# A nanobody against aminoglycoside phosphotransferase

A helical glutamate, flanked by the binder's aromatic rings and hydrogen-bonded to one of its serines, marks this site on an aminoglycoside phosphotransferase from Hyphomicrobiales. The binder is a 123-residue nanobody that approaches through its CDR2 and CDR3 loops.

Target: MSAVIQNDHDLIDAIDSLMRRMHDLGLPTRSMQGFYDVGEWLLCFEGAWMMAKDDPAHPLRREPSYQAIERYFADELA

Starting nanobody: EVQLVESGGRLVRTGGSLRLSCAASGFTSDTKGMGWFRQAPGKEREVVAAIYTKSGRTTHASFVKGRFTISRDNAKNTVYLQMNSLKPEDTAVYYCAATRTFALLDPEAYNYWGQGTQVTVSS

Backbone model:
């Protein structure tokens, strides 16, 4: 999995990987799925980000896909 | 208050190129995204391309297939749509719009709209 998102294809792949990992971890993705289905990638990611942003030990924060998407949208999330 | 004025729409032949401009005034830090939309007669308004105002990251509708590019010049508060390889089905009124949300692909999320500029592509 690429650690650097350079285009829409990379972004979608990273979101797919994140959501698969969230399912493996038993984390809810229903609210993210709605935004995914319409192609609102930042809004989709915010579902995961809101779970983890204030907890430095959250398992999502160790995921390469989470890290890559967070860096990609760093200006919007700041 | 954000005000948007489109310009550059005109008649062009199939295969031609055209650049649309959107001059923004009253732009604020609360403006999170800008987009180009189009509406052909009898059709729903649809997103063509959008840009996050802070990062400059862009998205384009699949139907443009690399033919159209959104860009901006923050020094002038101007957003552009470069349109290449124009086809008759690109004939529409093109609108510039701005949103205070990150929902860049949803026309209902856009609060500020220009008056539109007509693009007509002849065979």
């Amino acid at each position: 999995m690429s650690a650097v998102i350079q285009n829409d294809h990379d972004l979608i792949d990273a979101i797919d990987s994140l959501m698969r990992r969230m399912h493996d971890l038993g984390l809810p993705t229903r609210s993210m799925q709605g935004f995914y289905d319409v192609g609102e990638w930042l809004l989709c990611f915010e579902g995961a980000w809101m779970m983890a942003k204030d907890d430095p030990a959250h398992p999502l924060r160790r995921e390469p896909s989470y890290q890559a998407i967070e860096r990609y949208f760093a200006d919007e999330l700041a | 208050e954000v005000q948007l004025v489109e310009s550059g729409g005109r008649l062009v032949r199939t295969g031609g190129s055209l650049r649309l401009s959107c001059a923004a005034s009253g732009f604020t830090s609360d403006t999170k995204g800008m987009g180009w939309f189009r509406q052909a007669p009898g059709k729903e308004r649809e997103v063509v391309a959008a840009i996050y105002t802070k990062s400059g990251r862009t998205t384009h509708a699949s139907f443009v297939k690399g033919r159209f590019t959104i860009s901006r010049d923050n020094a002038k508060n101007t957003v552009y749509l470069q349109m290449n390889s124009l086809k008759p089905e690109d004939t529409a009124v093109y609108y510039c719009a701005a949103t205070r949300t990150f929902a860049l692909l949803d026309p209902e999320a856009y609060n500020y709209w220009g008056q539109g500029t007509q693009v007509t592509v002849s065979s």

All structures and outcomes here are computed predictions, untested by experiment. Numbering is sequential along each chain, with no antibody scheme, and the glutamate is target E76. Each step edits the parent, the best nanobody so far, and only improvements are carried forward.

## CDR2 along the target's Y72–E76 stretch

Step 1. Binder K54 rests against target D75 and hydrogen-bonds to its backbone. Does K54R improve predicted binding?

Result: No, it is about the same, and lysine stays. Arginine makes the same contacts, suggesting that either long, positive side chain suits this acidic spot.

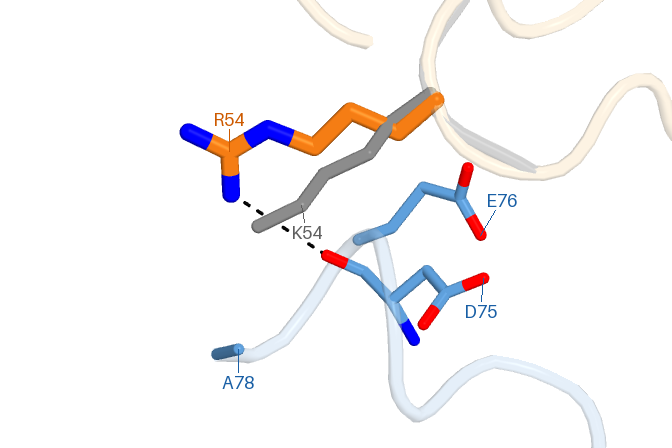
K54R beside target D75 and E76, with the old side chain gray, the new one orange and target residues blue. Here and below, any dashes link polar atoms that lie close in one sampled model; the description keeps to bonds found in a majority of the models.

Step 2. K54Y puts a ring in place of that lysine on target D75. Is the variant predicted to bind more tightly than the parent?

Result: No, less tightly. No reliable bound arrangement emerges, so contacts cannot explain the loss.

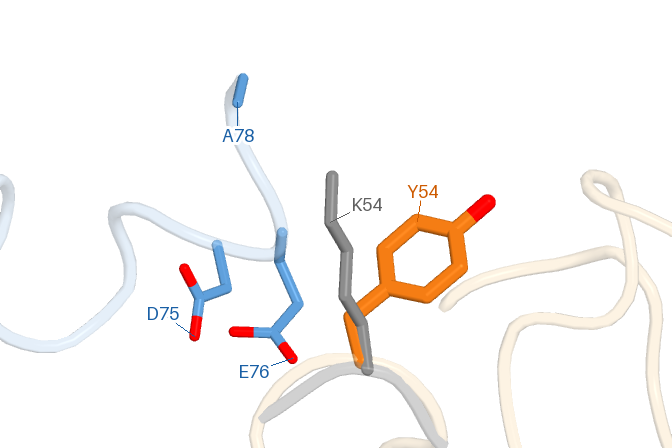
K54Y near target D75, E76 and A78.

Step 3. Binder R57 lies against target Y72 and hydrogen-bonds to its backbone. Does R57H gain or lose predicted affinity?

Result: It gains, and becomes the parent. Histidine keeps those contacts, adds a hydrogen bond to the Y72 side chain and touches target F73. Its compact, polar ring probably fits this aromatic patch better.

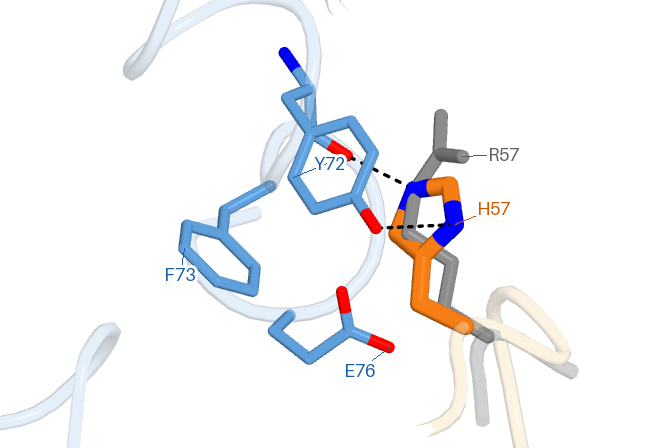
R57H with target Y72, F73 and E76.

## Both loops around target L42 and E76

Step 4. Binder T58 grazes target D8, while F102 sits against target L42 and E76. Would T58S+F102K be expected to lose grip?

Result: No, its predicted grip tightens, and both edits are kept. S58 still only grazes D8. K102 retains L42 and trades E76 for a salt bridge with target E46, while binder Y52 loses contact with target F73. The charge pairing plausibly helps, but neither edit is tested alone.

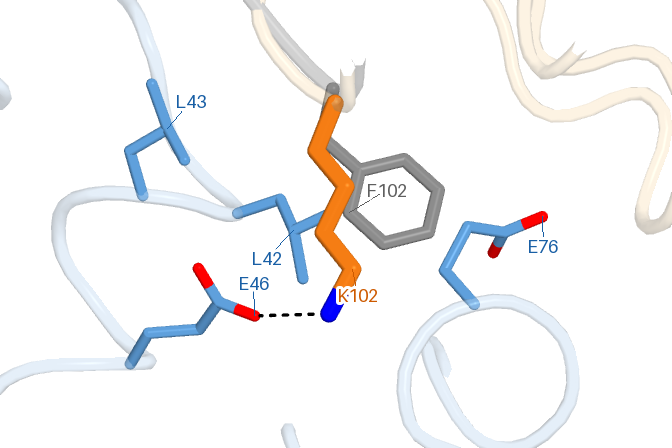
F102K among target L42, L43, E46 and E76.

Step 5. Binder Y52 leans on target L42 and E76, and K54 on target D75. Is Y52R+K54R a help, a hindrance or neither?

Result: A large predicted hindrance, with no dependable model of the complex. Since K54R alone is neutral in step 1, suspicion falls on replacing the tyrosine.

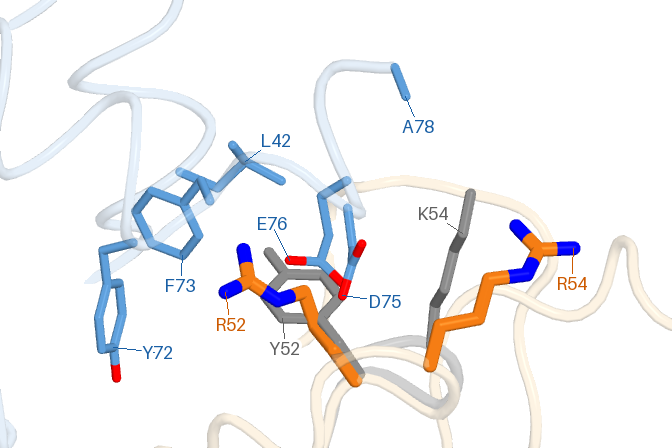
Y52R+K54R laid onto the parent's pose, near target L42, F73, D75 and E76.

Step 6. Binder S55 hydrogen-bonds to target E76 through both backbone and side chain. Is S55R a predicted improvement over the parent?

Result: No, a major setback. Arginine loses the side-chain bond to E76 and reaches target Y72, packing there and bonding to its backbone, while binder H57 loses its own bond to that backbone. The longer residue seems to compete with its neighbour.

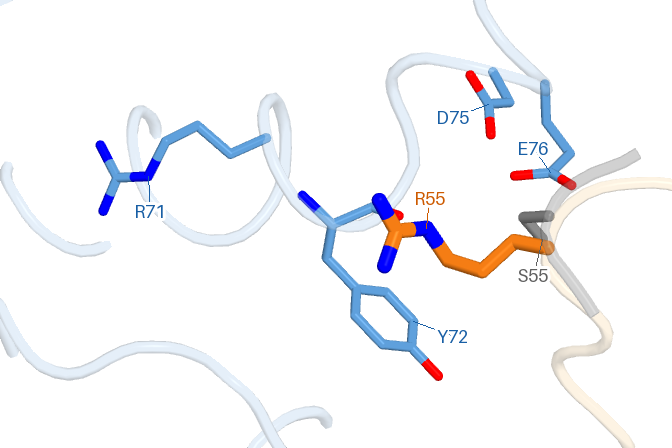
S55R beside target Y72, D75 and E76.

Step 7. Binder H57 nestles against target Y72, hydrogen-bonding to its backbone and side chain. Does H57V represent an improvement in modelled binding?

Result: No, a large regression. Valine touches target Y72 and F73 but makes no hydrogen bonds to them, suggesting that nonpolar contact alone is insufficient here.

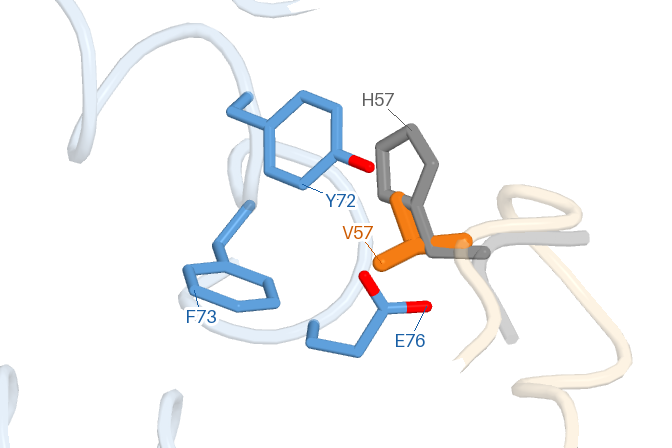
H57V with target Y72, F73 and E76.

## CDR3 at the target's G39–E40 loop

Step 8. Binder L105 covers target G39 and E40, and its backbone hydrogen-bonds to E40. Is L105V predicted to bind more tightly than the parent?

Result: Yes, more tightly, and it is carried forward. Valine gives up G39 but keeps the E40 contacts. Elsewhere, binder T59 gains hydrogen bonding to target W41, and binder H60 to target D8. The shorter side chain may let the nanobody settle differently.

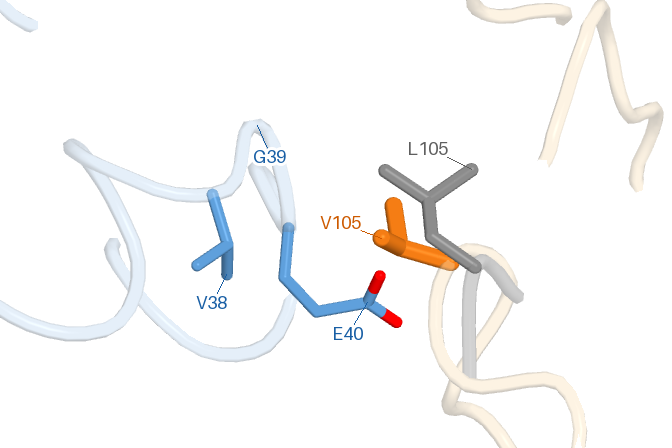
L105V beside target V38, G39 and E40.

## CDR2 facing target D75 and E76

Step 9. Binder S55 now touches target D75 as well as bonding to E76. Does S55Y gain or lose predicted affinity?

Result: It loses a great deal, and cannot be placed reliably on the target. The ring is probably too bulky for the serine's space.

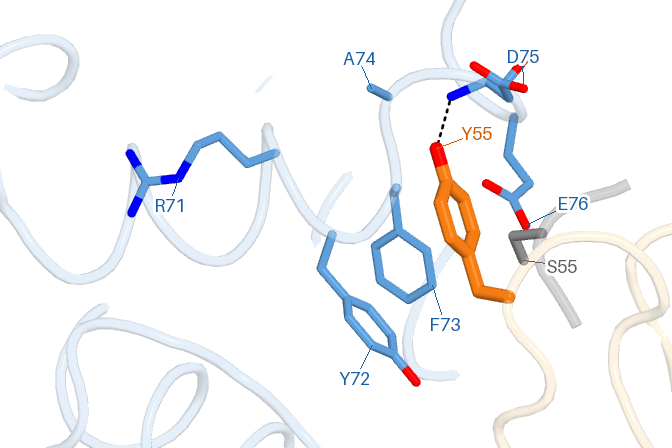
S55Y near target Y72, F73, D75 and E76.

Step 10. Binder K54 lies along target D75. Would K54W loosen the modelled grip?

Result: Yes, greatly, and its placement is uncertain. Together with K54Y, this suggests that a bulky, uncharged ring substitutes poorly for flexible lysine.

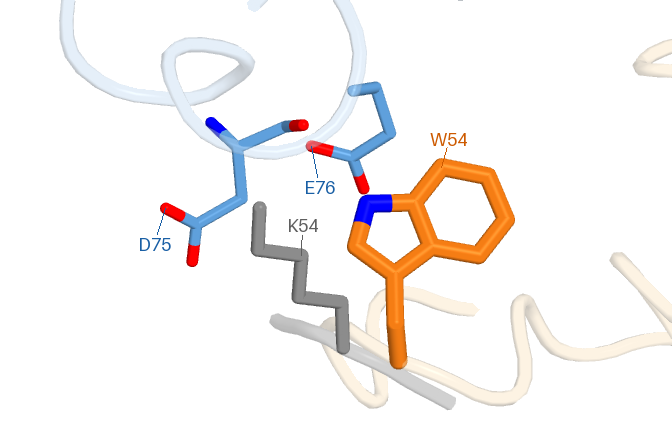
K54W beside target D75 and E76.

Step 11. K54A trims the same lysine on target D75 to a methyl group. What is the verdict: help, hindrance or neither?

Result: A predicted hindrance. Alanine only brushes target D75 and E76, and binder S55 loses its D75 contact. Reach, positive charge or both seem to matter.

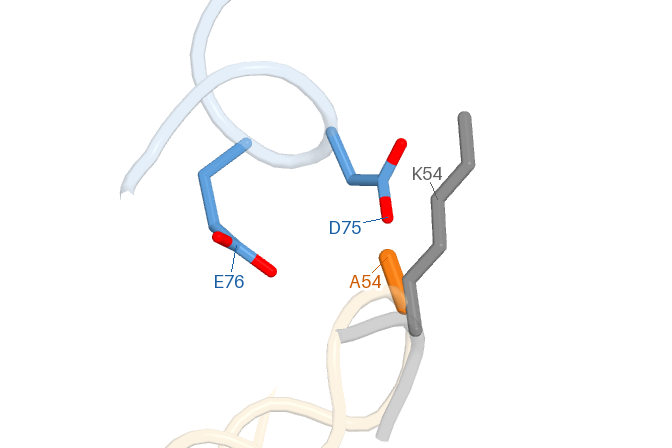
K54A beside target D75 and E76.

Step 12. Binder Y52 spans target L42 and E76. Is Y52L expected to improve on the parent?

Result: No, it falls far behind in predicted binding and yields no trustworthy pose. Hydrophobicity alone apparently cannot replace tyrosine's broad, flat side chain.

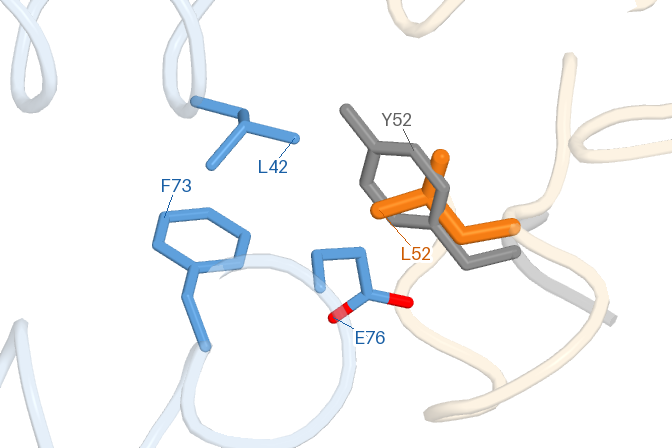
Y52L with target L42, F73 and E76.

## CDR3 across target E40 and E46

Step 13. Binder K102 touches target L42 and pairs with E46, while V105 contacts target E40 and bonds to it through the backbone. Does K102Y+V105N improve computed binding?

Result: No, a regression. Y102 keeps L42, touches target E76 and hydrogen-bonds to its backbone, but the salt bridge is gone. N105 keeps the E40 contacts and adds hydrogen bonds to the backbone of target V38 and G39. The lost charge pair may outweigh these gains, though either edit could be responsible.

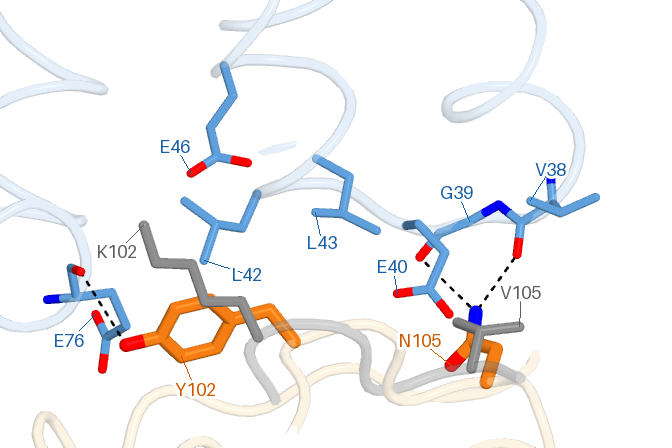
K102Y+V105N among target V38, G39, E40, L42, E46 and E76.

## CDR2 between target Y72 and E76

Step 14. Binder H57 rests on target Y72 and hydrogen-bonds to its backbone. Is H57M predicted to bind more tightly than the parent?

Result: No, far less tightly. Methionine touches Y72 without the hydrogen bond, and binder S55 loses contact with target D75. As with valine, the missing polar bond is a likely cause.

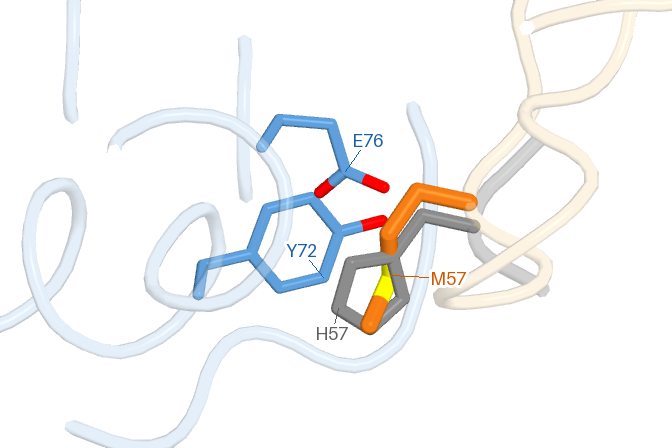
H57M near target Y72 and E76.

Step 15. Binder S55 sits against target D75 and bonds to E76. Does S55H gain or lose modelled affinity?

Result: It loses heavily. Like arginine, histidine keeps only its backbone bond to E76, packs against target Y72 and takes over binder H57's bond to the Y72 backbone. H57 gains contact with target F73, but binder T59 loses target W41, and binder H60's backbone releases target D8. Extra bulk here appears to disturb distant contacts too.

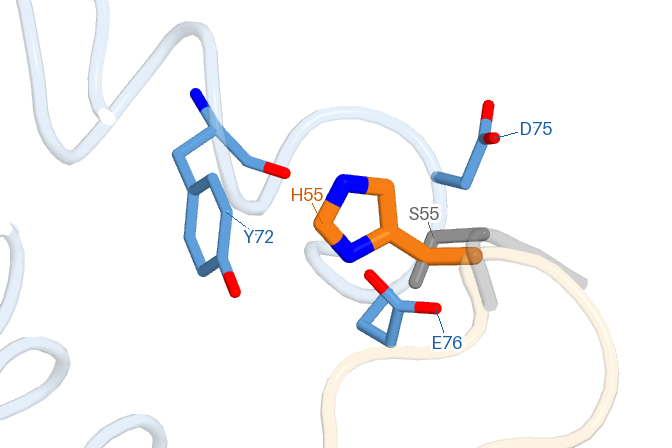
S55H with target Y72, D75 and E76.

Step 16. Binder K54 and S55 both touch target D75, with S55 also bonding to E76. Would K54R+S55K be expected to lose grip?

Result: Yes, its predicted grip loosens sharply. R54 forms a salt bridge with D75 and binder T59 bonds to the backbone of target G39, but K55 merely touches D75. Losing the E76 hydrogen bonds is the likelier cost, although S55K is not tested alone.

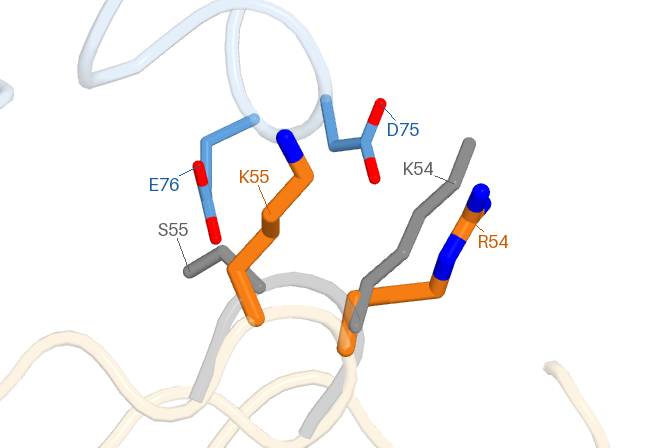
K54R+S55K beside target D75 and E76.

Step 17. Y52Q replaces the ring lying on target L42 and E76 with an amide. Does it help, hinder or do neither?

Result: It severely hinders predicted binding, and no convincing pose is found. Polarity without the ring seems insufficient as well.

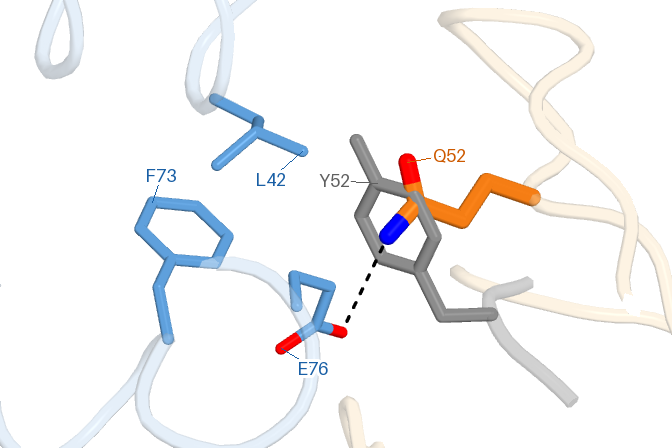
Y52Q near target L42, F73 and E76.

Step 18. S55T adds a methyl group to the serine that touches target D75 and bonds to E76. Is it a predicted improvement over the parent?

Result: No, a setback, though milder than with larger replacements. Threonine touches D75 and E76 and keeps the side-chain bond to E76, but loses the backbone one. Binder H57 swaps its bond to target Y72's backbone for one to E76. Even a methyl appears to upset the geometry.

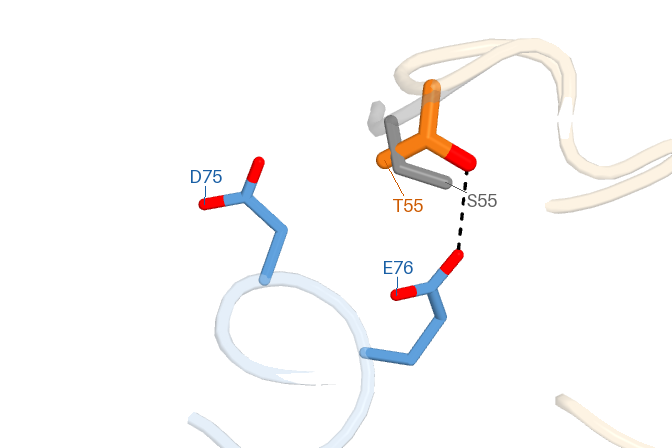
S55T beside target D75 and E76.

## The whole interface

The best design is R57H+T58S+F102K+L105V, from step 8. It is predicted to bind far better than the starting nanobody, with a confidently modelled interface.

Final nanobody: EVQLVESGGRLVRTGGSLRLSCAASGFTSDTKGMGWFRQAPGKEREVVAAIYTKSGHSTHASFVKGRFTISRDNAKNTVYLQMNSLKPEDTAVYYCAATRTKALVDPEAYNYWGQGTQVTVSS

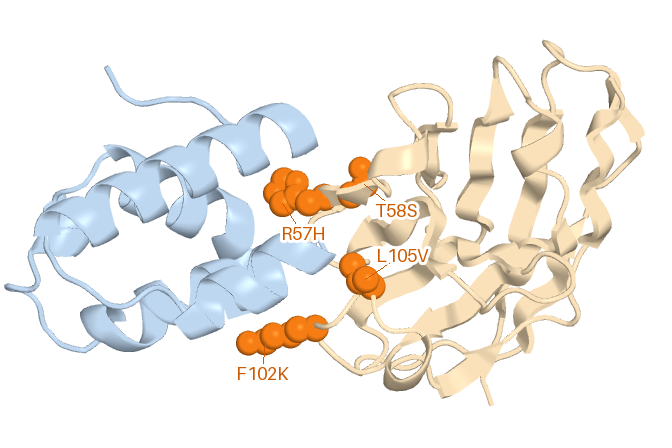
The final complex, with the target pale blue, the binder pale orange and side chains that differ from the start as orange spheres.

In the binder's CDR2, the predictions favor tyrosine at 52 against target L42 and E76, and a long, positive residue at 54 beside D75. They favor a small serine at 55, bonded to E76, and histidine at 57, combining packing with a hydrogen bond to the Y72 backbone.

In CDR3, they favor lysine at 102 near target E46, though that evidence comes only from paired edits. The backbones of binder 104 and 105 hold target E40, and valine at 105 comes with added bonds from binder T59 and framework H60 to target W41 and D8.

The predictions disfavor losing the ring at 52, aromatics or alanine at 54, enlarging 55, and nonpolar side chains at 57. Although the site is acidic, positive charge at 52 or 55 fares poorly, and new contacts seem unable to repay disruption of the hydrogen bonds around target Y72 and E76.